Single-residue swaps in a minibinder against a TolC family protein

The target is a TolC family protein from Pseudomonadota.

Target sequence: DVYKETAEKQSDWSWELDYQRRNRQFGDMVSVQFTFDLPLFPESRQNPKIAAKHAELNQLEAEREALVREHTQQLEDDLAEYERLNRAVYRSQDSLLPLAKEKVGMTMASYRAGKSDLAPVITARRELIEARLKQIDFEEQRALTSARLYFAYGDTNQ

Starting binder sequence: MKKEFSEKILKEIEEMMELYEEFMEETKKMIDDSDDDSDKRDELKAELEKLKKKYKKLEKIEDRFKKAIKE

Predicted starting complex, target first:
């Protein structure tokens, strides 16, 4: 009785204290206490069909929890990947591609002035091609990651 | 997914072709500006021919992918 009244008052405080106590003992203590104190159906505890049903329910709950963890981990991975790709695309657009284009121009000017051979121009041109191809690859990966996020949340919300 | 991958490759080929077109145009202008230095002019002409060869290879690859996508 006292424990029951205390539990109801704790539920009014559910946001701050129930969270910590729930992680430790809350559900197990209440369920076990009622089961042990009321052996009104002792045959039900020794009934093989009831024990098998409880084991089946425990297995189904464990499978559900594993699926939730897997989905949560996949979501976190996809969000982190999207943010990484977004930063890579932004850096390429604002810095890496403009700098690669500038390097091509500078190596061309140095070659015209007689300060260098043609090899630096060829290298700078190769670097620009590689930078543009990498940006396209980042943009494609971002689109694929966005599509995975859409299917994970869009289909659920429908 | 296989169709989306083929379209990505085609876009990459077209982007590279655009860059090589720019490189060829820049090199042609450098050839025009190098009248007084025959060694530089010859070196630039050789580079332009290399760029043209790479561009033609890209055109052949682009054509093959366009045909494969239609099938």
């Amino acid at each position: 009785d006292v424990y029951k009244e205390t539990a109801e008052k704790q539920s009014d405080w559910s946001w701050e204290l129930d969270y910590q106590r729930r992680n430790r003992q809350f559900g197990d203590m209440v369920s076990v206490q009622f089961t042990f104190d009321l052996p009104l159906f002792p045959e039900s505890r020794q009934n093989p069909k009831i024990a098998a049903k409880h084991a089946e329910l425990n297995q189904l709950e464990a499978e559900r929890e594993a699926l939730v963890r897997e989905h949560t981990q996949q979501l976190e991975d996809d969000l982190a990947e999207y943010e990484r790709l977004n930063r890579a695309v932004y850096r390429s657009q604002d810095s890496l591609l403009p700098l690669a284009k500038e390097k091509v121009g500078m190596t061309m000017a140095s070659y015209r002035a007689g300060k260098s051979d043609l090899a630096p121009v060829i290298t700078a041109r190769r670097e620009l091609i590689e930078a543009r191809l990498k940006q396209i690859d980042f943009e494609e990966q971002r689109a694929l990651t966005s599509a995975r996020l859409y299917f994970a949340y869009g289909d659920t919300n429908q | 997914m296989k169709k989306e991958f083929s379209e990505k490759i085609l876009k990459e080929i077209e982007e590279m072709m655009e860059l090589y077109e720019e490189f060829m145009e820049e090199t042609k202008k450098m050839i025009d500006d190098s009248d007084d230095d025959s060694d530089k002019r010859d070196e630039l002409k050789a580079e332009l021919e290399k760029l043209k060869k790479k561009y033609k290879k890209l055109e052949k690859i682009e054509d093959r992918f366009k045909k494969a996508i239609k099938e």

All structures and binding outcomes described here are computed predictions, not measurements.

The first design swaps F23L in binder helix 1, where the phenylalanine lies against target R125, L128 and I129 and has a backbone hydrogen bond to R125. The modelled interface deteriorates sharply. No reliable binding pose emerges, suggesting that leucine cannot replace the broad surface of the ring.

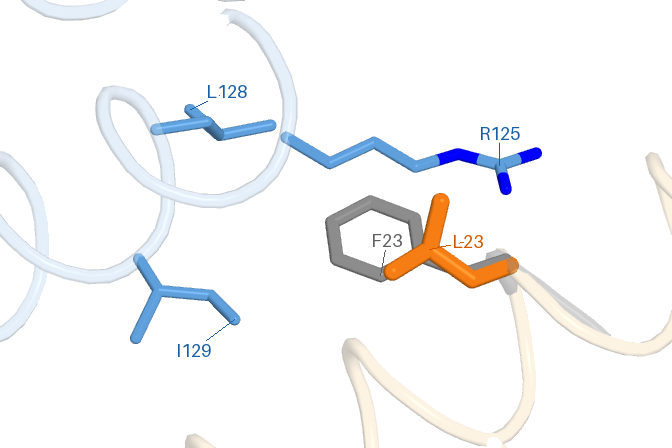
Binder swap F23L beside target R125, L128 and I129, with the old side chain gray, the new one orange and target residues blue. Each close-up shows one of several predicted models, with close polar atoms joined by dashes; the description keeps to bonds found in a majority of the models.

M16L, also made on the starting binder, changes a helix 1 methionine that touches target I129 and L133. The swap is predicted to weaken binding and is dropped. The binder cannot be placed with confidence, perhaps because branched leucine fits this arrangement less readily than flexible methionine.

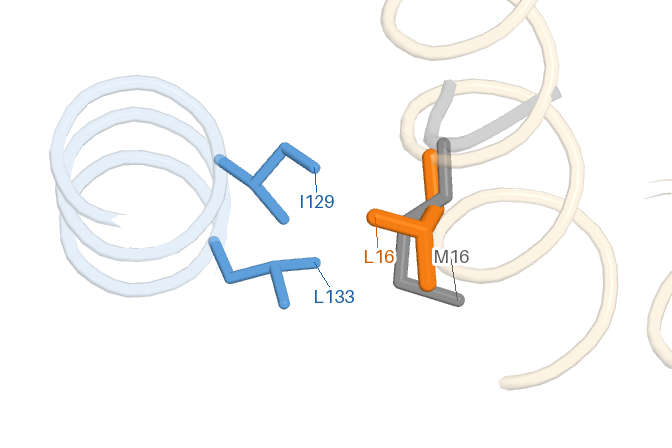
Binder swap M16L with target I129 and L133.

K54E reverses the charge of a binder helix 2 residue that has no consistent contact with the target. This design comes out far ahead in the prediction and becomes the current lead. E54 forms a salt bridge with target R126, so the likely gain is attraction to an arginine that lysine would repel. The pose also shifts: binder F5 reaches target A143, and binder K50 approaches the similarly charged R126. Binder L19 leaves target I129 and R132, while binder F23 loses its backbone hydrogen bond.

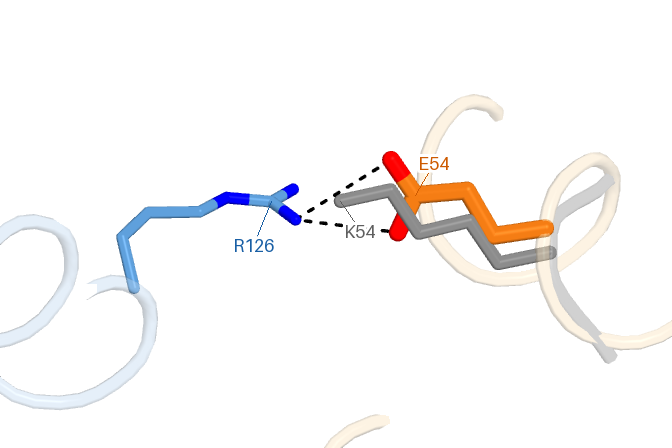
Binder swap K54E with target R126.

With K54E carried forward, Y20L replaces a helix 1 tyrosine resting on target I129. Predicted binding is essentially unchanged, and the swap is not kept. Leucine still contacts I129, and binder F23 now touches target V104. The tyrosine's ring and hydroxyl appear dispensable.

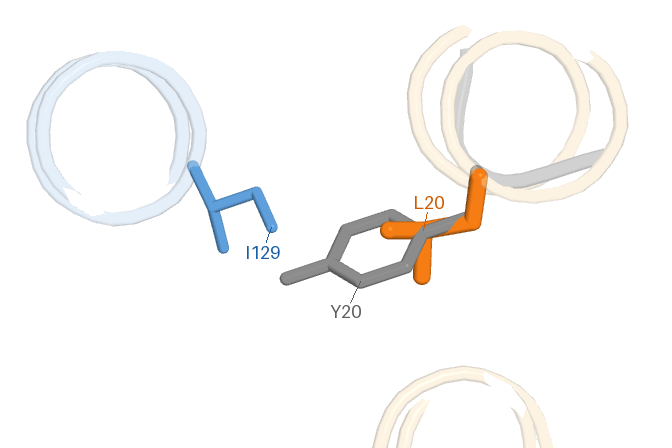
Binder swap Y20L with target I129.

T27V alters a binder helix 1 threonine that hydrogen bonds to target R125. The predicted effect is strongly negative. Valine makes no lasting target contact, although binder M16 gains one with target I136. Since valine is close to threonine in size but has no hydroxyl, the lost hydrogen bond is the probable cause.

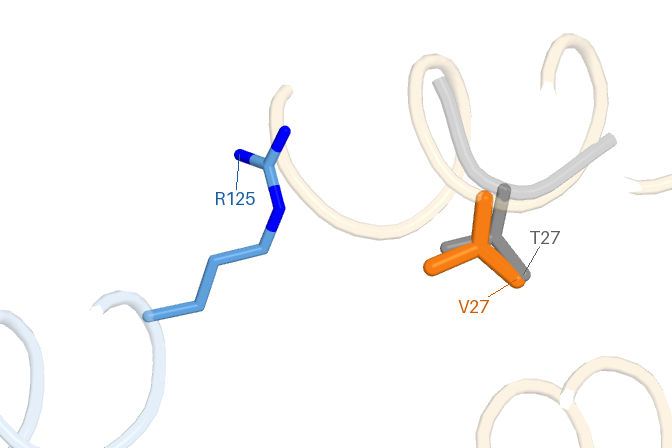
Binder swap T27V with target R125.

In binder helix 2, E47L replaces a glutamate that, in the current lead, lies against target I122 and forms a salt bridge with target R126. The design is predicted to bind much more weakly and yields no dependable pose. Leucine could suit the nonpolar I122, but that probably cannot offset losing the charge that pairs with R126.

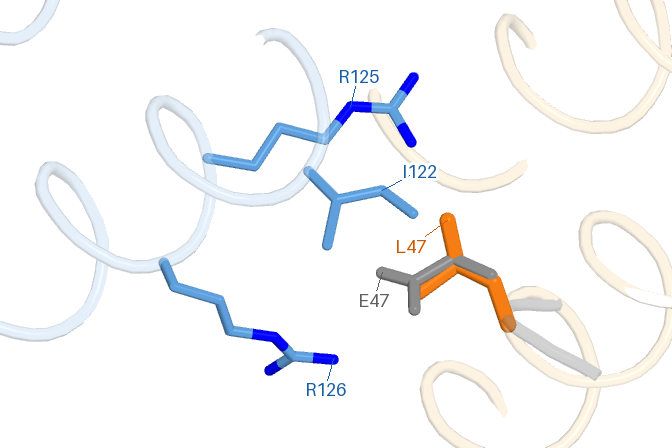
Binder swap E47L with target I122, R125 and R126.

M16F puts an aromatic ring where the binder's methionine now meets target I129, R132 and L133. It comes out about level with the current lead, which is retained. Phenylalanine keeps those partners and adds target I136, while binder F5 reaches target L144 and binder L19 regains target I129. The contacts do not explain why this wider packing brings no benefit.

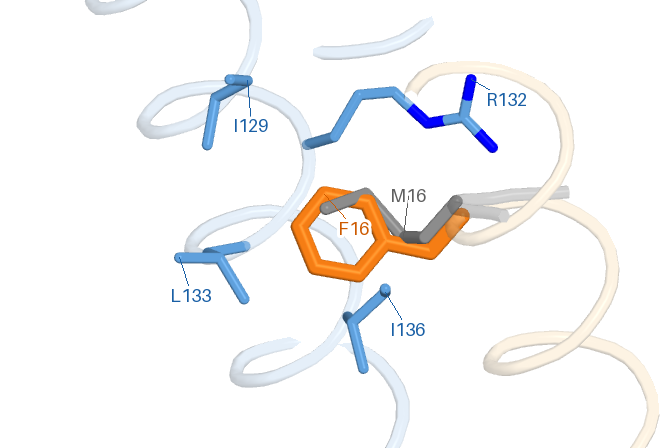
Binder swap M16F with target I129, R132, L133 and I136.

F23L is next made in the K54E background, where the binder's ring sits against target R125 and I129. The design falls far behind in the prediction. Its placement is again uncertain, so the added salt bridge at binder E54 apparently cannot make up for the missing ring.

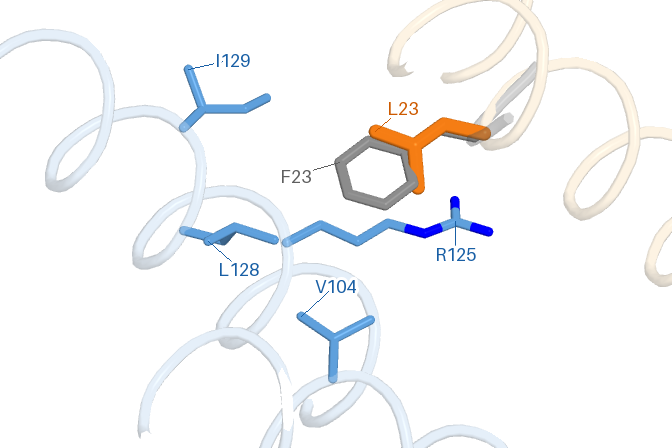
Binder swap F23L with target V104, R125, L128 and I129.

Y20E introduces an acid in place of the binder tyrosine that contacts target I129. The predicted effect is roughly neutral, and the current lead keeps its tyrosine. Glutamate only grazes I129, and binder F23 again picks up target V104. Tolerance of both leucine and glutamate suggests that position 20 contributes little.

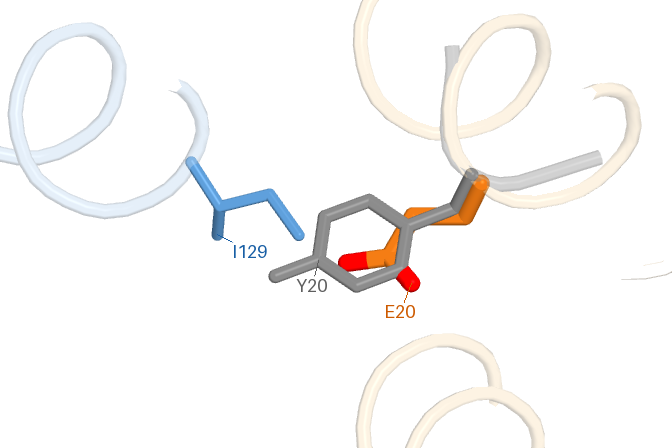
Binder swap Y20E with target I129.

E47F exchanges the binder glutamate next to target I122 and R126 for a large aromatic residue. The swap is predicted to weaken binding greatly. In a shifted pose, the ring lies against target I122, R125 and R126, but the salt bridge from this position is gone. Binder E12 gains a salt bridge with target R132, binder E26 leaves target M108, and binder K50 moves away from R126. Nonpolar packing seems a poor substitute for the original charge pair.

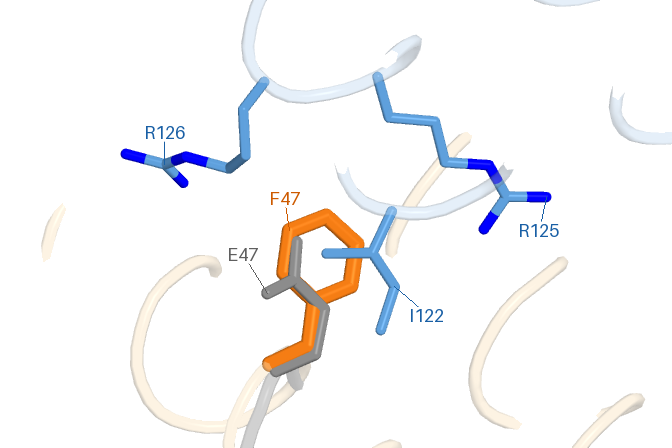
Binder swap E47F with target I122, R125 and R126.

E47S places a small polar residue at the same binder position, replacing the glutamate that engages target I122 and R126. The modelled interface deteriorates, though less than with leucine or phenylalanine. Serine only brushes target I122 and R125 and forms no salt bridge. All three swaps point to a need for the negative charge, and hydrophobic bulk may carry an extra cost near the arginines.

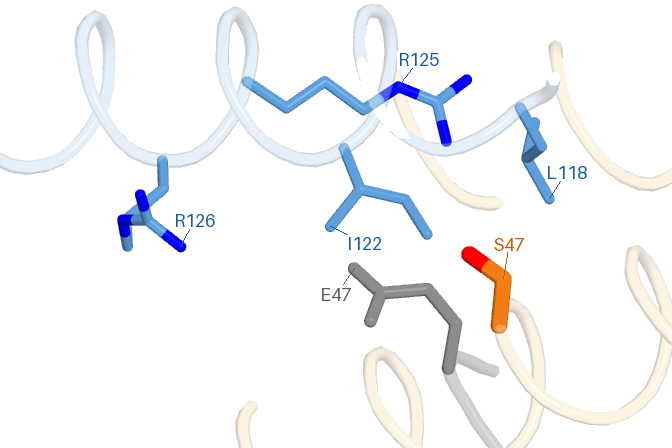
Binder swap E47S with target L118, I122, R125 and R126.

E26Q converts an acid to an amide in binder helix 1, where the glutamate touches target M108 and forms a salt bridge with target R125. Much weaker binding is predicted. Glutamine preserves the M108 contact and hydrogen bonds to R125. Because the two side chains have nearly the same shape, the charge itself is probably what matters.

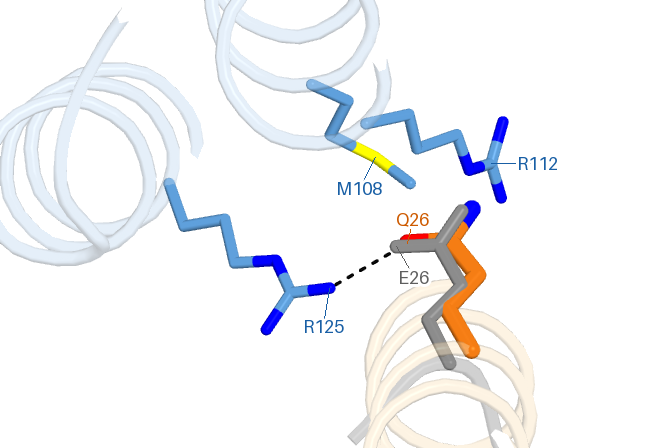
Binder swap E26Q with target M108, R112 and R125.

F23D substitutes a short acid for the binder ring that covers target R125 and I129. The predicted effect is large and negative, and no trustworthy pose is found. Although aspartate could in principle pair with R125, this position seems to need a broad nonpolar face against I129 and the arginine's side chain.

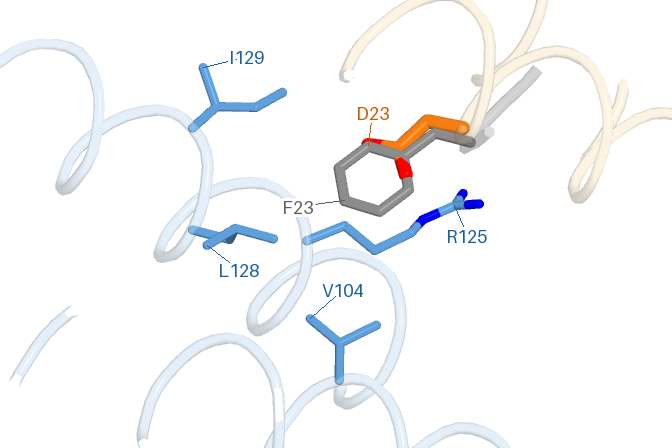
Binder swap F23D with target V104, R125, L128 and I129.

M16L is now made alongside K54E, with the binder's methionine touching target I129, R132 and L133. The design is predicted to bind more tightly and becomes the current lead. Leucine keeps R132 and L133 but gives up I129, and binder F23 gains target V104. That contact also appeared without benefit in both position 20 designs, so it is unlikely to explain the gain alone. Since M16L was unfavorable in the starting binder, the pose shift that accompanies K54E may be what lets leucine fit.

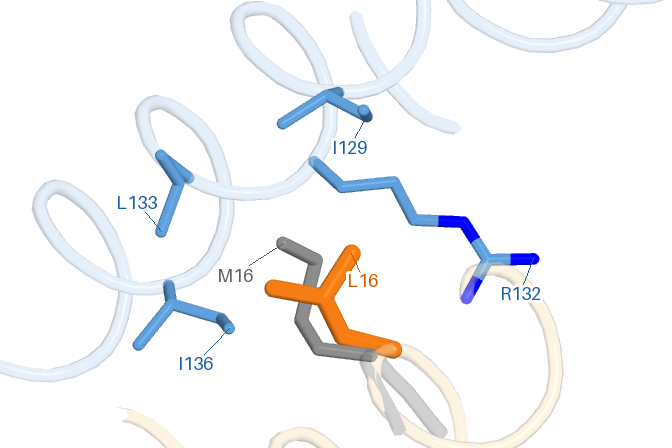
Binder swap M16L with target I129, R132, L133 and I136.

On the M16L+K54E binder, I9M replaces a helix 1 isoleucine in contact with target E139. The prediction shows no appreciable change, and isoleucine stays. Methionine lies against target E140 instead, plausibly trading one modest contact with a glutamate for another.

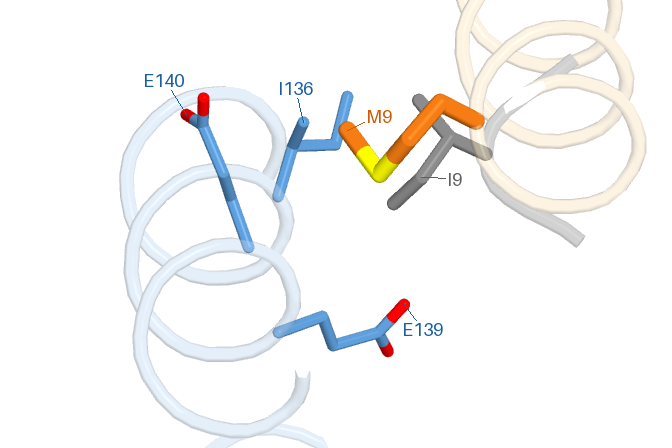
Binder swap I9M with target I136, E139 and E140.

E47F is then made in the same background, where the binder's glutamate still touches target I122 and pairs with target R126. The modelled interface deteriorates severely. This time no pose can be assigned with confidence, and the outcome is again consistent with a need for the salt bridge.

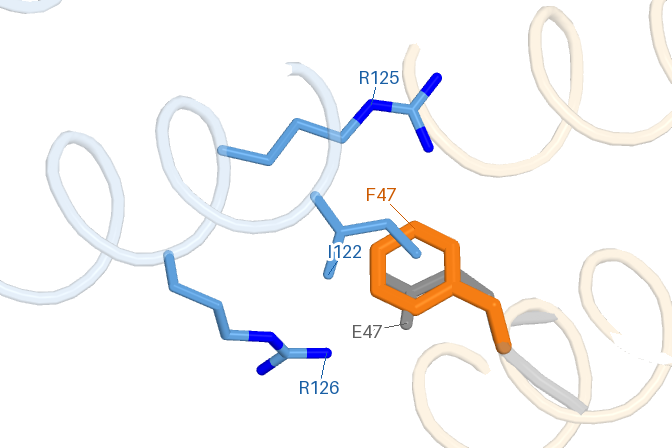
Binder swap E47F with target I122, R125 and R126.

The best design overall is M16L+K54E, which is predicted to bind far more tightly than the starting binder and has a confidently modelled interface.

Final binder sequence: MKKEFSEKILKEIEELMELYEEFMEETKKMIDDSDDDSDKRDELKAELEKLKKEYKKLEKIEDRFKKAIKE

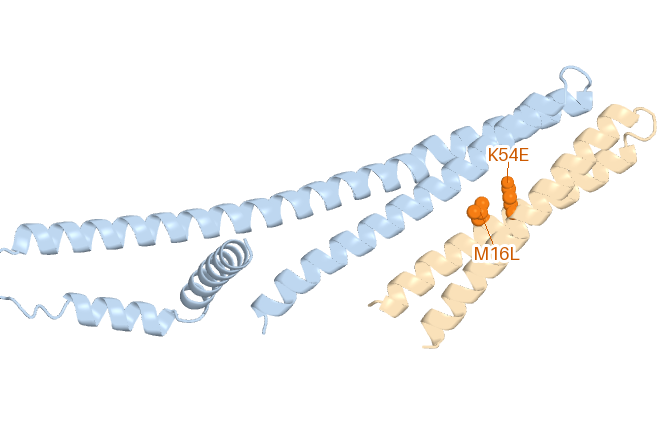
The final complex, with the target pale blue, the binder pale orange and the side chains from M16L+K54E as orange spheres.

The predictions favor a binder that surrounds target R125 and R126 with acidic and hydrogen-bonding side chains. Glutamates at binder positions 47 and 54 pair with R126, while glutamate at 26 and the threonine hydroxyl at 27 hold R125. Beside these, phenylalanine is favored at binder position 23, against target V104, R125 and I129. Leucine is preferred at binder position 16, against target R132 and L133, but only once binder E54 is present. Binder positions 9 and 20 tolerate the swaps tried without gaining from them. The changes to avoid, by these predictions, are neutralizing binder E26 or E47, especially with a hydrophobic residue at 47, removing the hydroxyl at 27, replacing the ring at 23 with a smaller side chain, and restoring lysine at 54.